The target was a Knr4/Smi1-like domain-containing protein from Acinetobacter.

Target sequence: MTLLKTHIEFRSDNFPPTSEEKEEWDRQIWGHTLAKYLSEELPKYGLNVSDFINEDWGYLIPLADEKFKGIWVGCNHYQEYENGFWVFIDPCRPIIKKGFFKKIDISEQLTFVADILNEILTSNPEIYAQHWWDEKDMKLIGE

Starting antibody Fv, with heavy (HC) and light (LC) chains each numbered sequentially: VH: EVQLQESGTELVKPGASVKISCKASGYTFELYRMHWVKQRPEQGLEWIGYIIPLTSAVKYNEKFKVKATLTADQSSSTAYMQLNSLTSEDSAVYFCKRNPRVDEGKDYWGQGTTLTVSS VL: DIELTQSPSSLSASLGGKVTITCKASQDIRGQVGWYQHKPGKGPRLLIHYTGELNPGIPSRFRGSGSGRDYSFSISNLEGGDIATYYCLQQLRPETFGGGTKLEIK

Predicted structure:
Amino acid sequence: MTLLKTHIEFRSDNFPPTSEEKEEWDRQIWGHTLAKYLSEELPKYGLNVSDFINEDWGYLIPLADEKFKGIWVGCNHYQEYENGFWVFIDPCRPIIKKGFFKKIDISEQLTFVADILNEILTSNPEIYAQHWWDEKDMKLIGE
Amino acid sequence: EVQLQESGTELVKPGASVKISCKASGYTFELYRMHWVKQRPEQGLEWIGYIIPLTSAVKYNEKFKVKATLTADQSSSTAYMQLNSLTSEDSAVYFCKRNPRVDEGKDYWGQGTTLTVSS
Amino acid sequence: DIELTQSPSSLSASLGGKVTITCKASQDIRGQVGWYQHKPGKGPRLLIHYTGELNPGIPSRFRGSGSGRDYSFSISNLEGGDIATYYCLQQLRPETFGGGTKLEIK
């Protein structure tokens, strides 16, 4: 089974930590400014979002439309670079279970979200060094 | 198999409008952006814009923002481009195309619609 | 608006030869360039994306390279089937094509 590319890394100076992120935490996990940016950009392409959520690993942006139920966009700072960031799509697997005997292929929904994220990130001249990874390659990098 | 079938050749008078269609099959139409491209022999290829059929969100090349209007009908899996106030400069072949996604390297093109604007 | 200046506008070359086409952008396009082949009577075909990434089924005699504002595309071991017009395309924002290069094979 071919894994989908659901994780993108990039660099940008436009998403610094907020004052709260600097004051409250070690500056290793941030991404509020990026989450806000994505939350404002996604609706311009018709992907509606609710408010984004602070998690212990970063920020979670749930997609609000019924066709994308259960699909989320996540983001955080990537520690290898001062201005490095991750954005990813959950779930990263295209086949999900619906009940005991039914599987649903959401690969087209996942690649649609990836296509829109790619458009947002590549059309911003202050974002550079974009690279897409699948989940397996991401795990190899972290190890 | 992904297929994009465009409407047939059009001969129209200056000042009129025309609506070119692109019927898609072999994939879930609303989940893929549809692009439009103008081709003239001496001027090459020009990108007109795209539409996201699921949401009707559009993006235009500024050169075509007044000239072209992109729409889509999910129930018929058909994208449309309307061209207004036609002049001889609008005589061209018009392609619809589906761009590659992150996980694929292949695009898909319609066969082209030849528009001739003649008085 | 990002402009692409493609050179030359036409080429004539021999079977088995090599040609090189250049594409200069009005600003840094960060490797976001593709190359299209367009034959008369057929739809355009994307050969290369992201500067040098060959699309599926495209033979390795097609090559792309470059960075910043300056990009090139070459075809080695020219075949009669390579008679076409070739375009560069920038994909940074919004999409724009170069003016094209008409290739003839003697």

All complexes were modeled, so structures and binding outcomes alike were predictions rather than measurements.

## Variant 1

HC Y32→F, HC R33→A, HC Y50→D and LC R93→K replaced residues that contacted target E108, D115/E119, E119 and S123, respectively. The predicted binding outlook was strongly negative relative to the starting design. LC K93 gained a salt bridge to target E119, but HC A33 and HC D50 made no steady contact, probably leaving this acidic patch poorly covered.

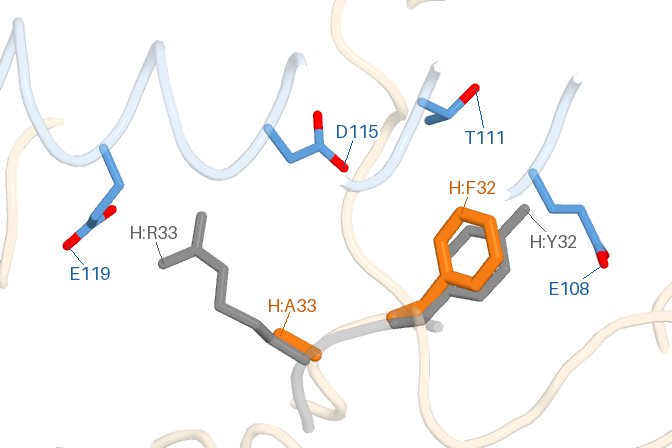
HC Y32→F and HC R33→A near target E108, T111, D115 and E119, with old side chains gray, new ones orange and target residues blue. Here and below, any dashes link polar atoms that lie close in one sampled model; the text counts only contacts that most of the models share.

## Variant 2

HC T55→S altered a hydrogen-bond partner of the target Y45 backbone, and HC D103→N altered one of the K5 backbone. This variant was predicted to bind more favorably than the starting design and became the current lead. HC S55 rested against target Y45, while HC N103 kept the old contacts. Removing a negative charge may have suited the acidic surroundings, though neither replacement was isolated.

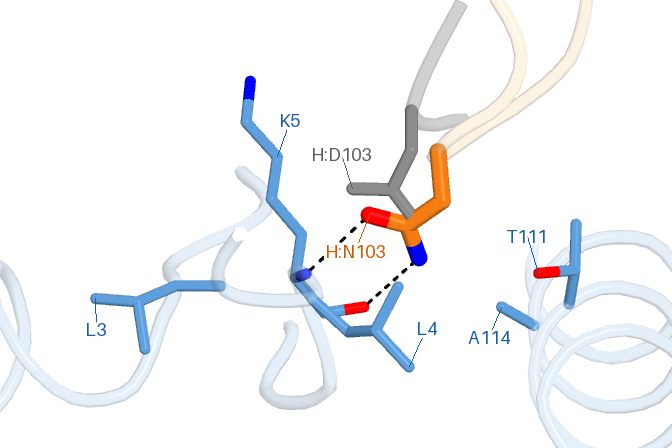
HC D103→N near target L4 and K5.

## Variant 3

HC L31→F enlarged a residue lying against target F68, E108, Q109 and F112, while HC S55→T restored threonine beside Y45. The pair was expected to come out level with the current lead and was not kept. HC F31 covered similar ground and HC T55 regained its backbone hydrogen bond, but lost polar contacts to target E108 and K67 may have offset this.

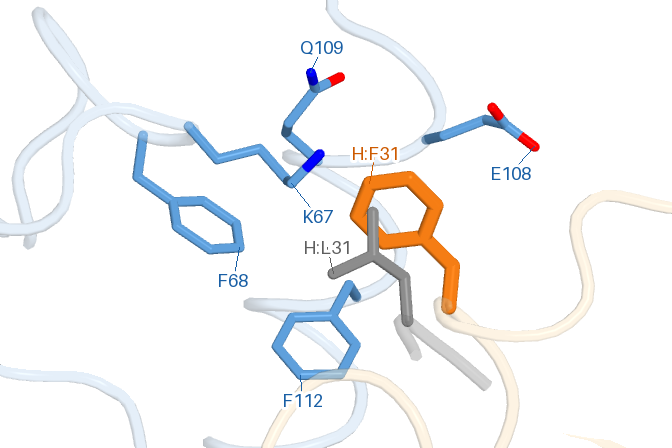
HC L31→F near target K67, F68 and F112.

## Variant 4

HC I52→L reshaped a contact with target Y45 and F112, and HC N103→Y changed one with L4 and K5. The modeled binding outlook was far poorer than the current lead's. No reliable binding arrangement emerged, so contacts could not explain why.

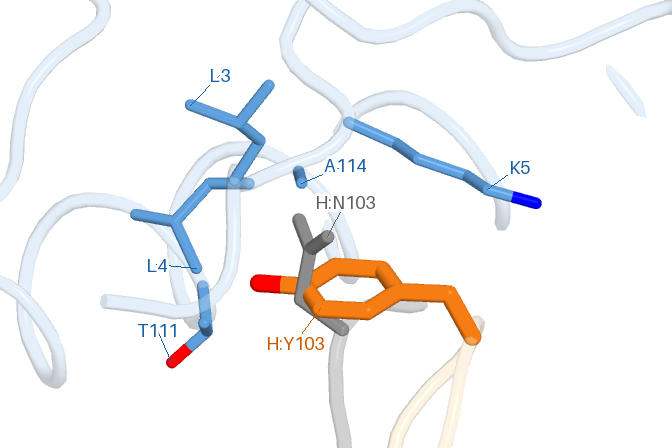
HC N103→Y near target L4 and K5.

## Variant 5

HC E30→L, HC Y50→S, HC R101→H and HC N103→S replaced polar partners of target K67, E119, D115 and K5, respectively. The variant was predicted to bind far less favorably than the current lead. The antibody sat differently, with HC H101 against target L60 and W72, suggesting that too many anchors had been removed at once.

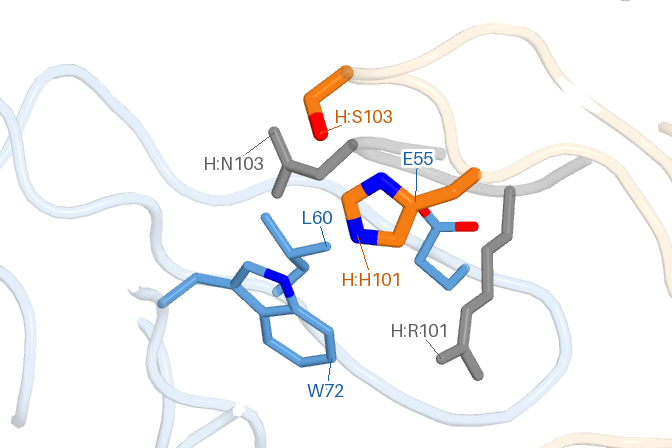
HC R101→H and HC N103→S with target E55, L60 and W72, the old binder overlaid on the new pose.

## Variant 6

HC R33→N removed salt bridges to target D115 and E119, and LC L92→N changed a faint contact with T122. The pair was predicted to fall far behind the current lead. The antibody shifted, HC N33 only grazed target F112, and LC N92 held no steady contact. Asparagine was probably too short to cover the surface that arginine had spanned.

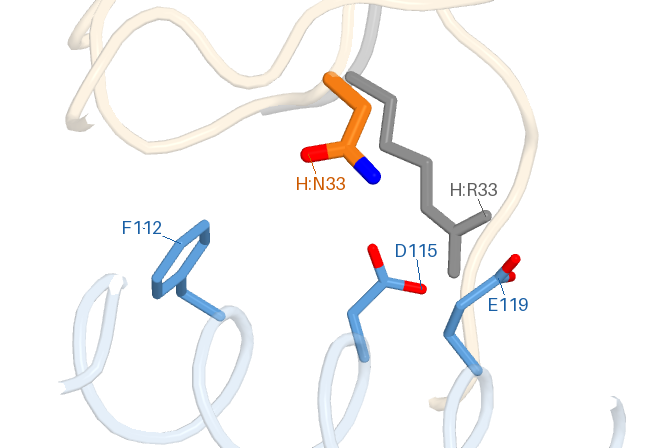
HC R33→N near target F112, D115 and E119.

## Variant 7

HC L31→P and HC I52→Q altered two hydrophobic neighbors of target F112, which also touched F68 and Y45, respectively. The predicted binding outlook was negative. The antibody moved: HC P31 met target F112 and I116, while HC Q52 retained only Y45. A constrained backbone and a polar amide may have fitted this aromatic patch poorly.

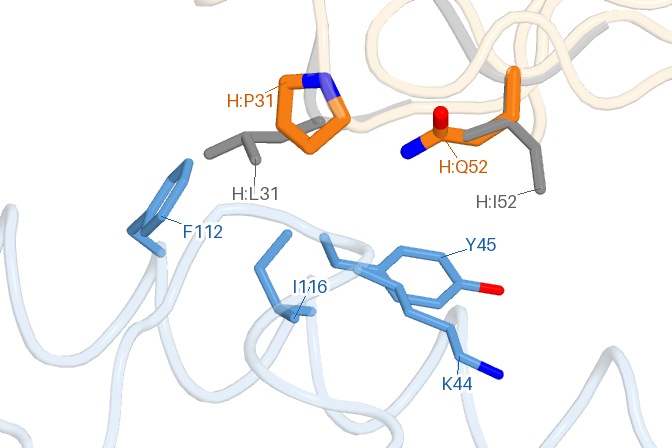
HC L31→P and HC I52→Q near target Y45, F112 and I116, the old binder overlaid on the new pose.

## Variant 8

HC S55→F enlarged the residue beside target Y45, and HC V102→Y enlarged the one against A114, N118 and W132. Modeled binding was much less favorable than with the current lead. Both rings found additional partners, including target L47 and K5, yet neighboring contacts with F68, G46 and E108 were lost. The added bulk may have disturbed the fit.

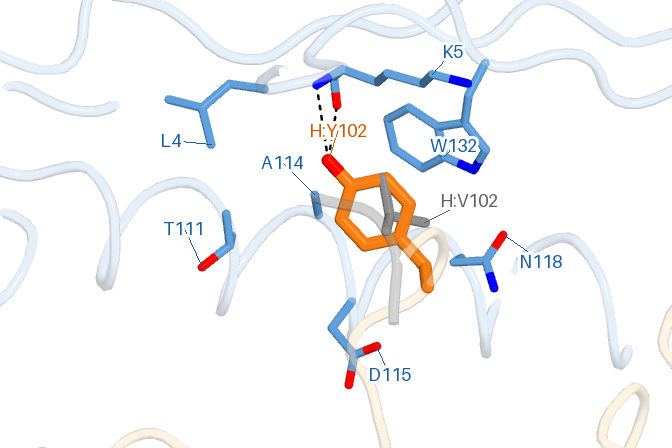
HC V102→Y near target K5, A114, N118 and W132.

## Variant 9

HC I52→L, HC A57→Y and HC N103→D changed residues touching target Y45/F112, K44 (faintly) and L4/K5; LC Q32→N changed one without a steady partner. The combination was expected to trail the current lead by a wide margin. HC L52 kept its contacts and HC Y57 reached target Y45, but HC D103 disengaged. Aspartate had made those contacts in the starting design, so its charge alone was an unlikely explanation.

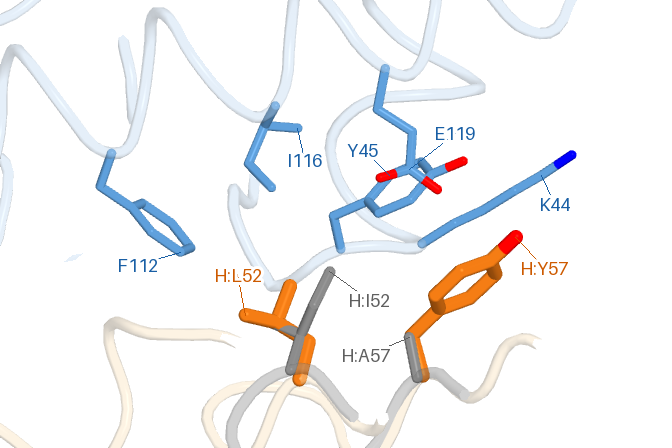
HC I52→L and HC A57→Y near target K44, Y45 and F112.

## Variant 10

HC L31→G, HC R33→Y and HC Y50→D altered partners of target F68/F112, D115/E119 and E119, while LC R30→Y altered a loose contact around Y128. The computed binding outlook was strongly negative. The complex could not be modeled with confidence, leaving the cause uncertain, although placing aspartate near target E119 could have been repulsive.

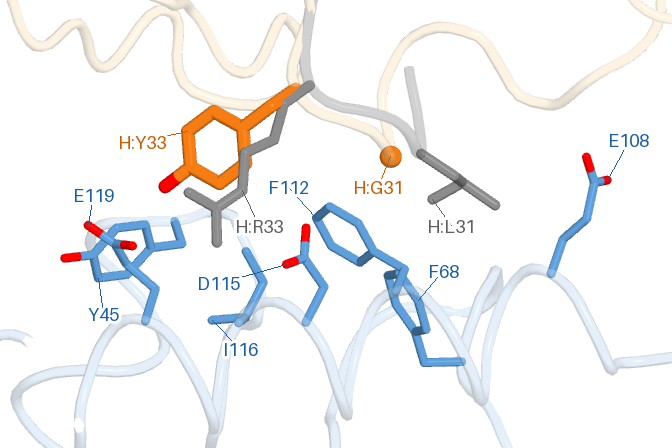
HC R33→Y and HC L31→G near target F112, D115 and E119, the variant overlaid on the earlier design's pose.

## Variant 11

HC L31→F changed the contact with target F68 and F112, and HC R33→F gave up the salt bridges to D115 and E119. The variant was predicted to bind more favorably and became the current lead. HC F31 kept leucine's partners, while HC F33 lay across target D115, I116 and E119. Covering hydrophobic I116 plausibly compensated for the lost charge, especially as HC R101 and HC K59 still paired with the acids.

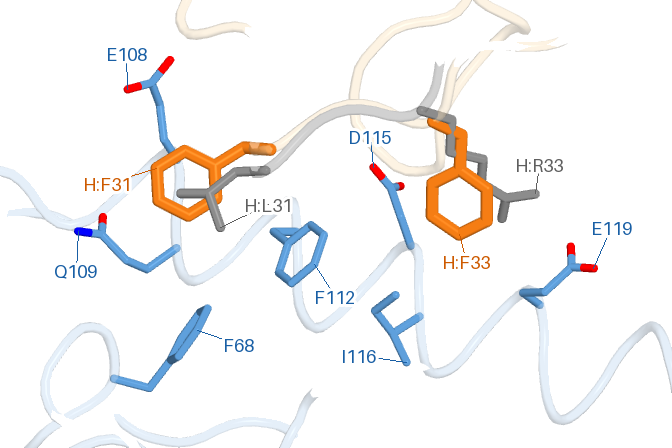
HC L31→F and HC R33→F near target F68, F112, D115, I116 and E119.

## Variant 12

HC R101→T and LC R93→L removed salt bridges to target D115 and E119, respectively. The pair was predicted to finish level with the current lead and was set aside. HC T101 still rested on target T111 and D115, while LC L93 only brushed E119. New hydrogen bonds to target E108 may have balanced the losses.

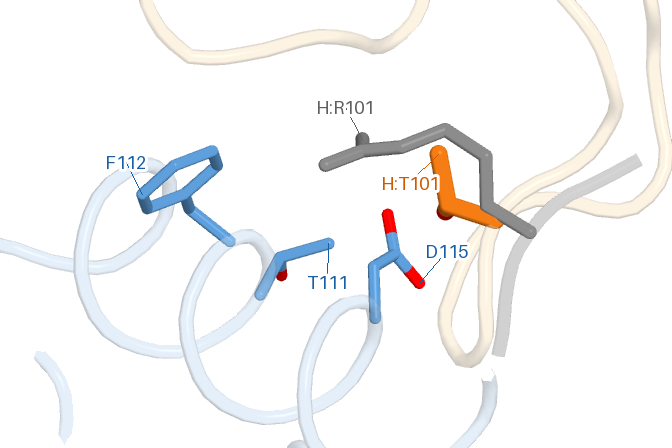
HC R101→T near target T111 and D115.

## Variant 13

HC T28→V removed a hydrogen bond to target E108, and HC K59→G removed polar links to Y45, E119 and S123. The predicted binding outlook was neutral, and the current lead stayed. HC G59 had no steady partner, but HC V28 still touched target E108, and HC Y32 formed a hydrogen bond to it. The original links appeared dispensable here.

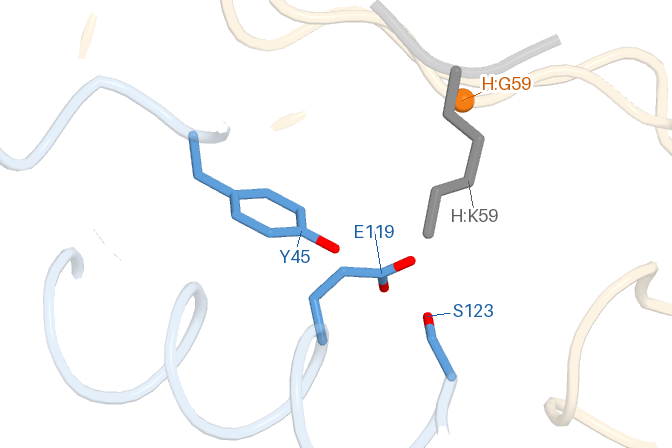
HC K59→G near target Y45, E119 and S123.

## Variant 14

HC S55→L replaced a hydrogen-bond partner of the target Y45 backbone, and HC V102→S changed the residue against K5, A114, N118 and W132. Computed binding was far less favorable for this variant than for the current lead. HC S102 kept only a hydrogen bond to target W132, and HC L55 touched G46 while its neighbors lost Y45. Poorer nonpolar packing at both sites was a plausible cause.

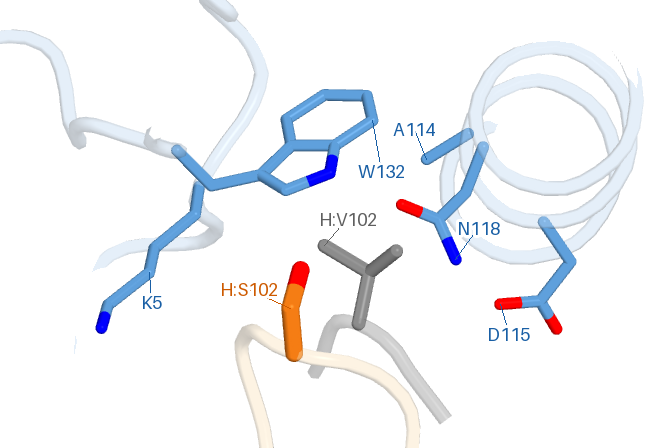
HC V102→S near target A114, N118 and W132.

## Variant 15

HC Y32→H and HC A57→K changed residues grazing target E108 and touching Y45, respectively. LC R30→N removed hydrogen bonds to the target backbone at T122, N124 and I127, while LC Q32→R changed a residue without steady contacts. The combination was expected to come out ahead, and it became the current lead.

LC R32 took over those hydrogen bonds and added one to target L121, probably because arginine suits the exposed carbonyls at a helix end. LC N30 rested on target Y128, HC K57 spanned K44 to G46, and HC H32 still only grazed E108. No single replacement could be credited.

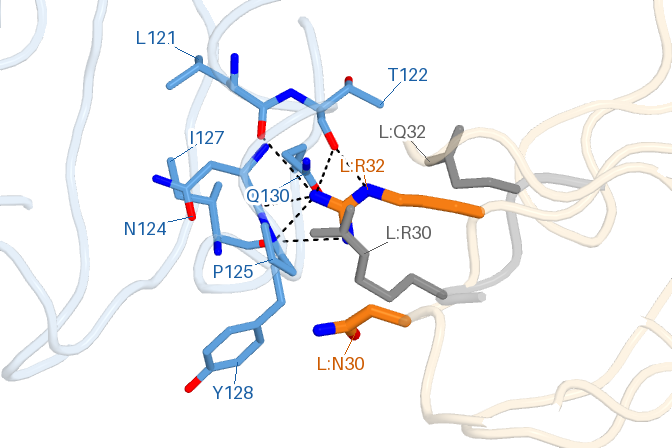
LC R30→N and LC Q32→R near target L121, T122, N124, I127 and Y128.

## Variant 16

HC L54→K, HC S55→N, HC V102→I and LC N30→S altered partners of target K67/F68/F112, Y45, A114/N118/W132 and Y128, respectively. The modeled binding outlook was negative. HC K54 gained a salt bridge to target D65, HC N55 bonded to the K44 backbone, and HC I102 added K5, but LC S30 lost Y128. A charge beside the target's phenylalanines may also have been costly.

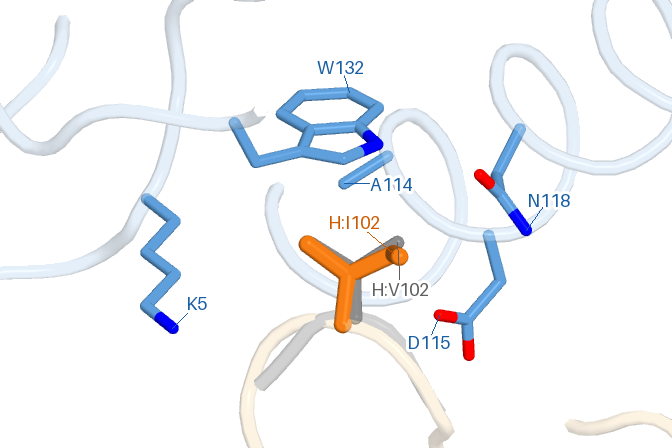
HC V102→I near target K5, A114, N118 and W132.

## Variant 17

HC F31→W and HC V102→I enlarged residues against target F68/F112 and A114/N118/W132. LC N30→K changed the Y128 contact, and LC R32→I removed four backbone hydrogen bonds. The variant was predicted to bind less favorably than the current lead. Both HC replacements kept most contacts, and LC K30 bonded to the target P125 backbone, but LC I32 merely touched T122. Losing the arginine network was a likely contributor.

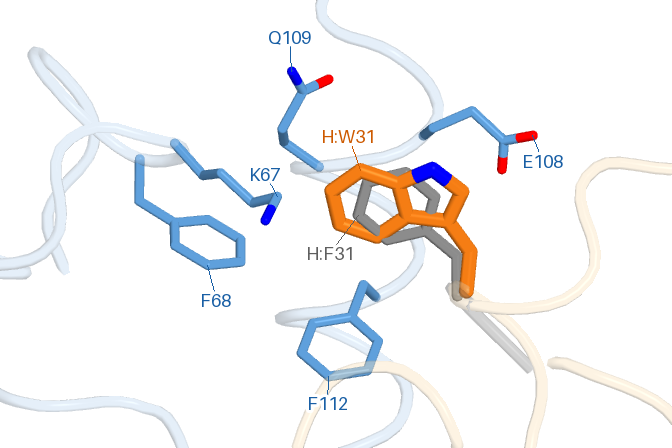
HC F31→W near target K67, F68 and F112.

## The resulting design

Variant 15 was best overall, with a confidently modeled interface and far better predicted binding than the starting design. It carried HC L31→F, Y32→H, R33→F, T55→S, A57→K and D103→N, plus LC R30→N and Q32→R.

Final sequence: VH: EVQLQESGTELVKPGASVKISCKASGYTFEFHFMHWVKQRPEQGLEWIGYIIPLSSKVKYNEKFKVKATLTADQSSSTAYMQLNSLTSEDSAVYFCKRNPRVNEGKDYWGQGTTLTVSS VL: DIELTQSPSSLSASLGGKVTITCKASQDINGRVGWYQHKPGKGPRLLIHYTGELNPGIPSRFRGSGSGRDYSFSISNLEGGDIATYYCLQQLRPETFGGGTKLEIK

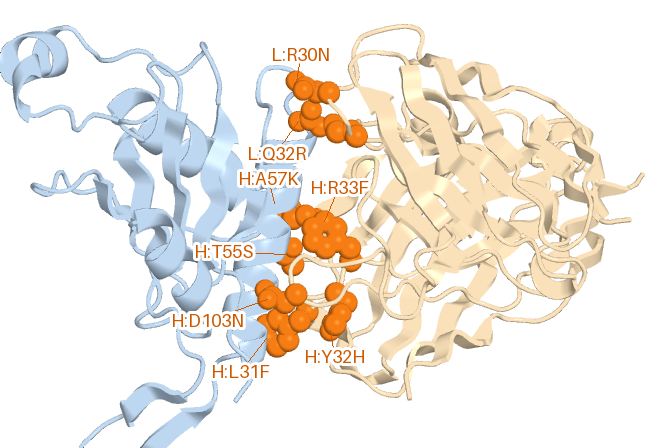
The final complex, with the target pale blue, the binder pale orange and side chains differing from the start as orange spheres.

The predictions favored hydrophobic coverage of target Y45, F68, F112 and I116 by HC F31, F33, I52 and L54, with compact HC V102 against target A114 and W132. They also favored polar partners for the target backbone: small HC S55 at Y45, HC N103 at K5, and LC R32 around L121 to I127. HC Y50 bonded to target E119 in every lead, whereas the salt bridges from HC K59, HC R101 and LC R93 appeared more expendable.

Since replacements always came in groups, the cautions were tentative. The predictions disfavored short side chains at HC 33 or HC 50, bulky ones at HC 55, polar ones at HC 52 or HC 54, and departures from valine at HC 102.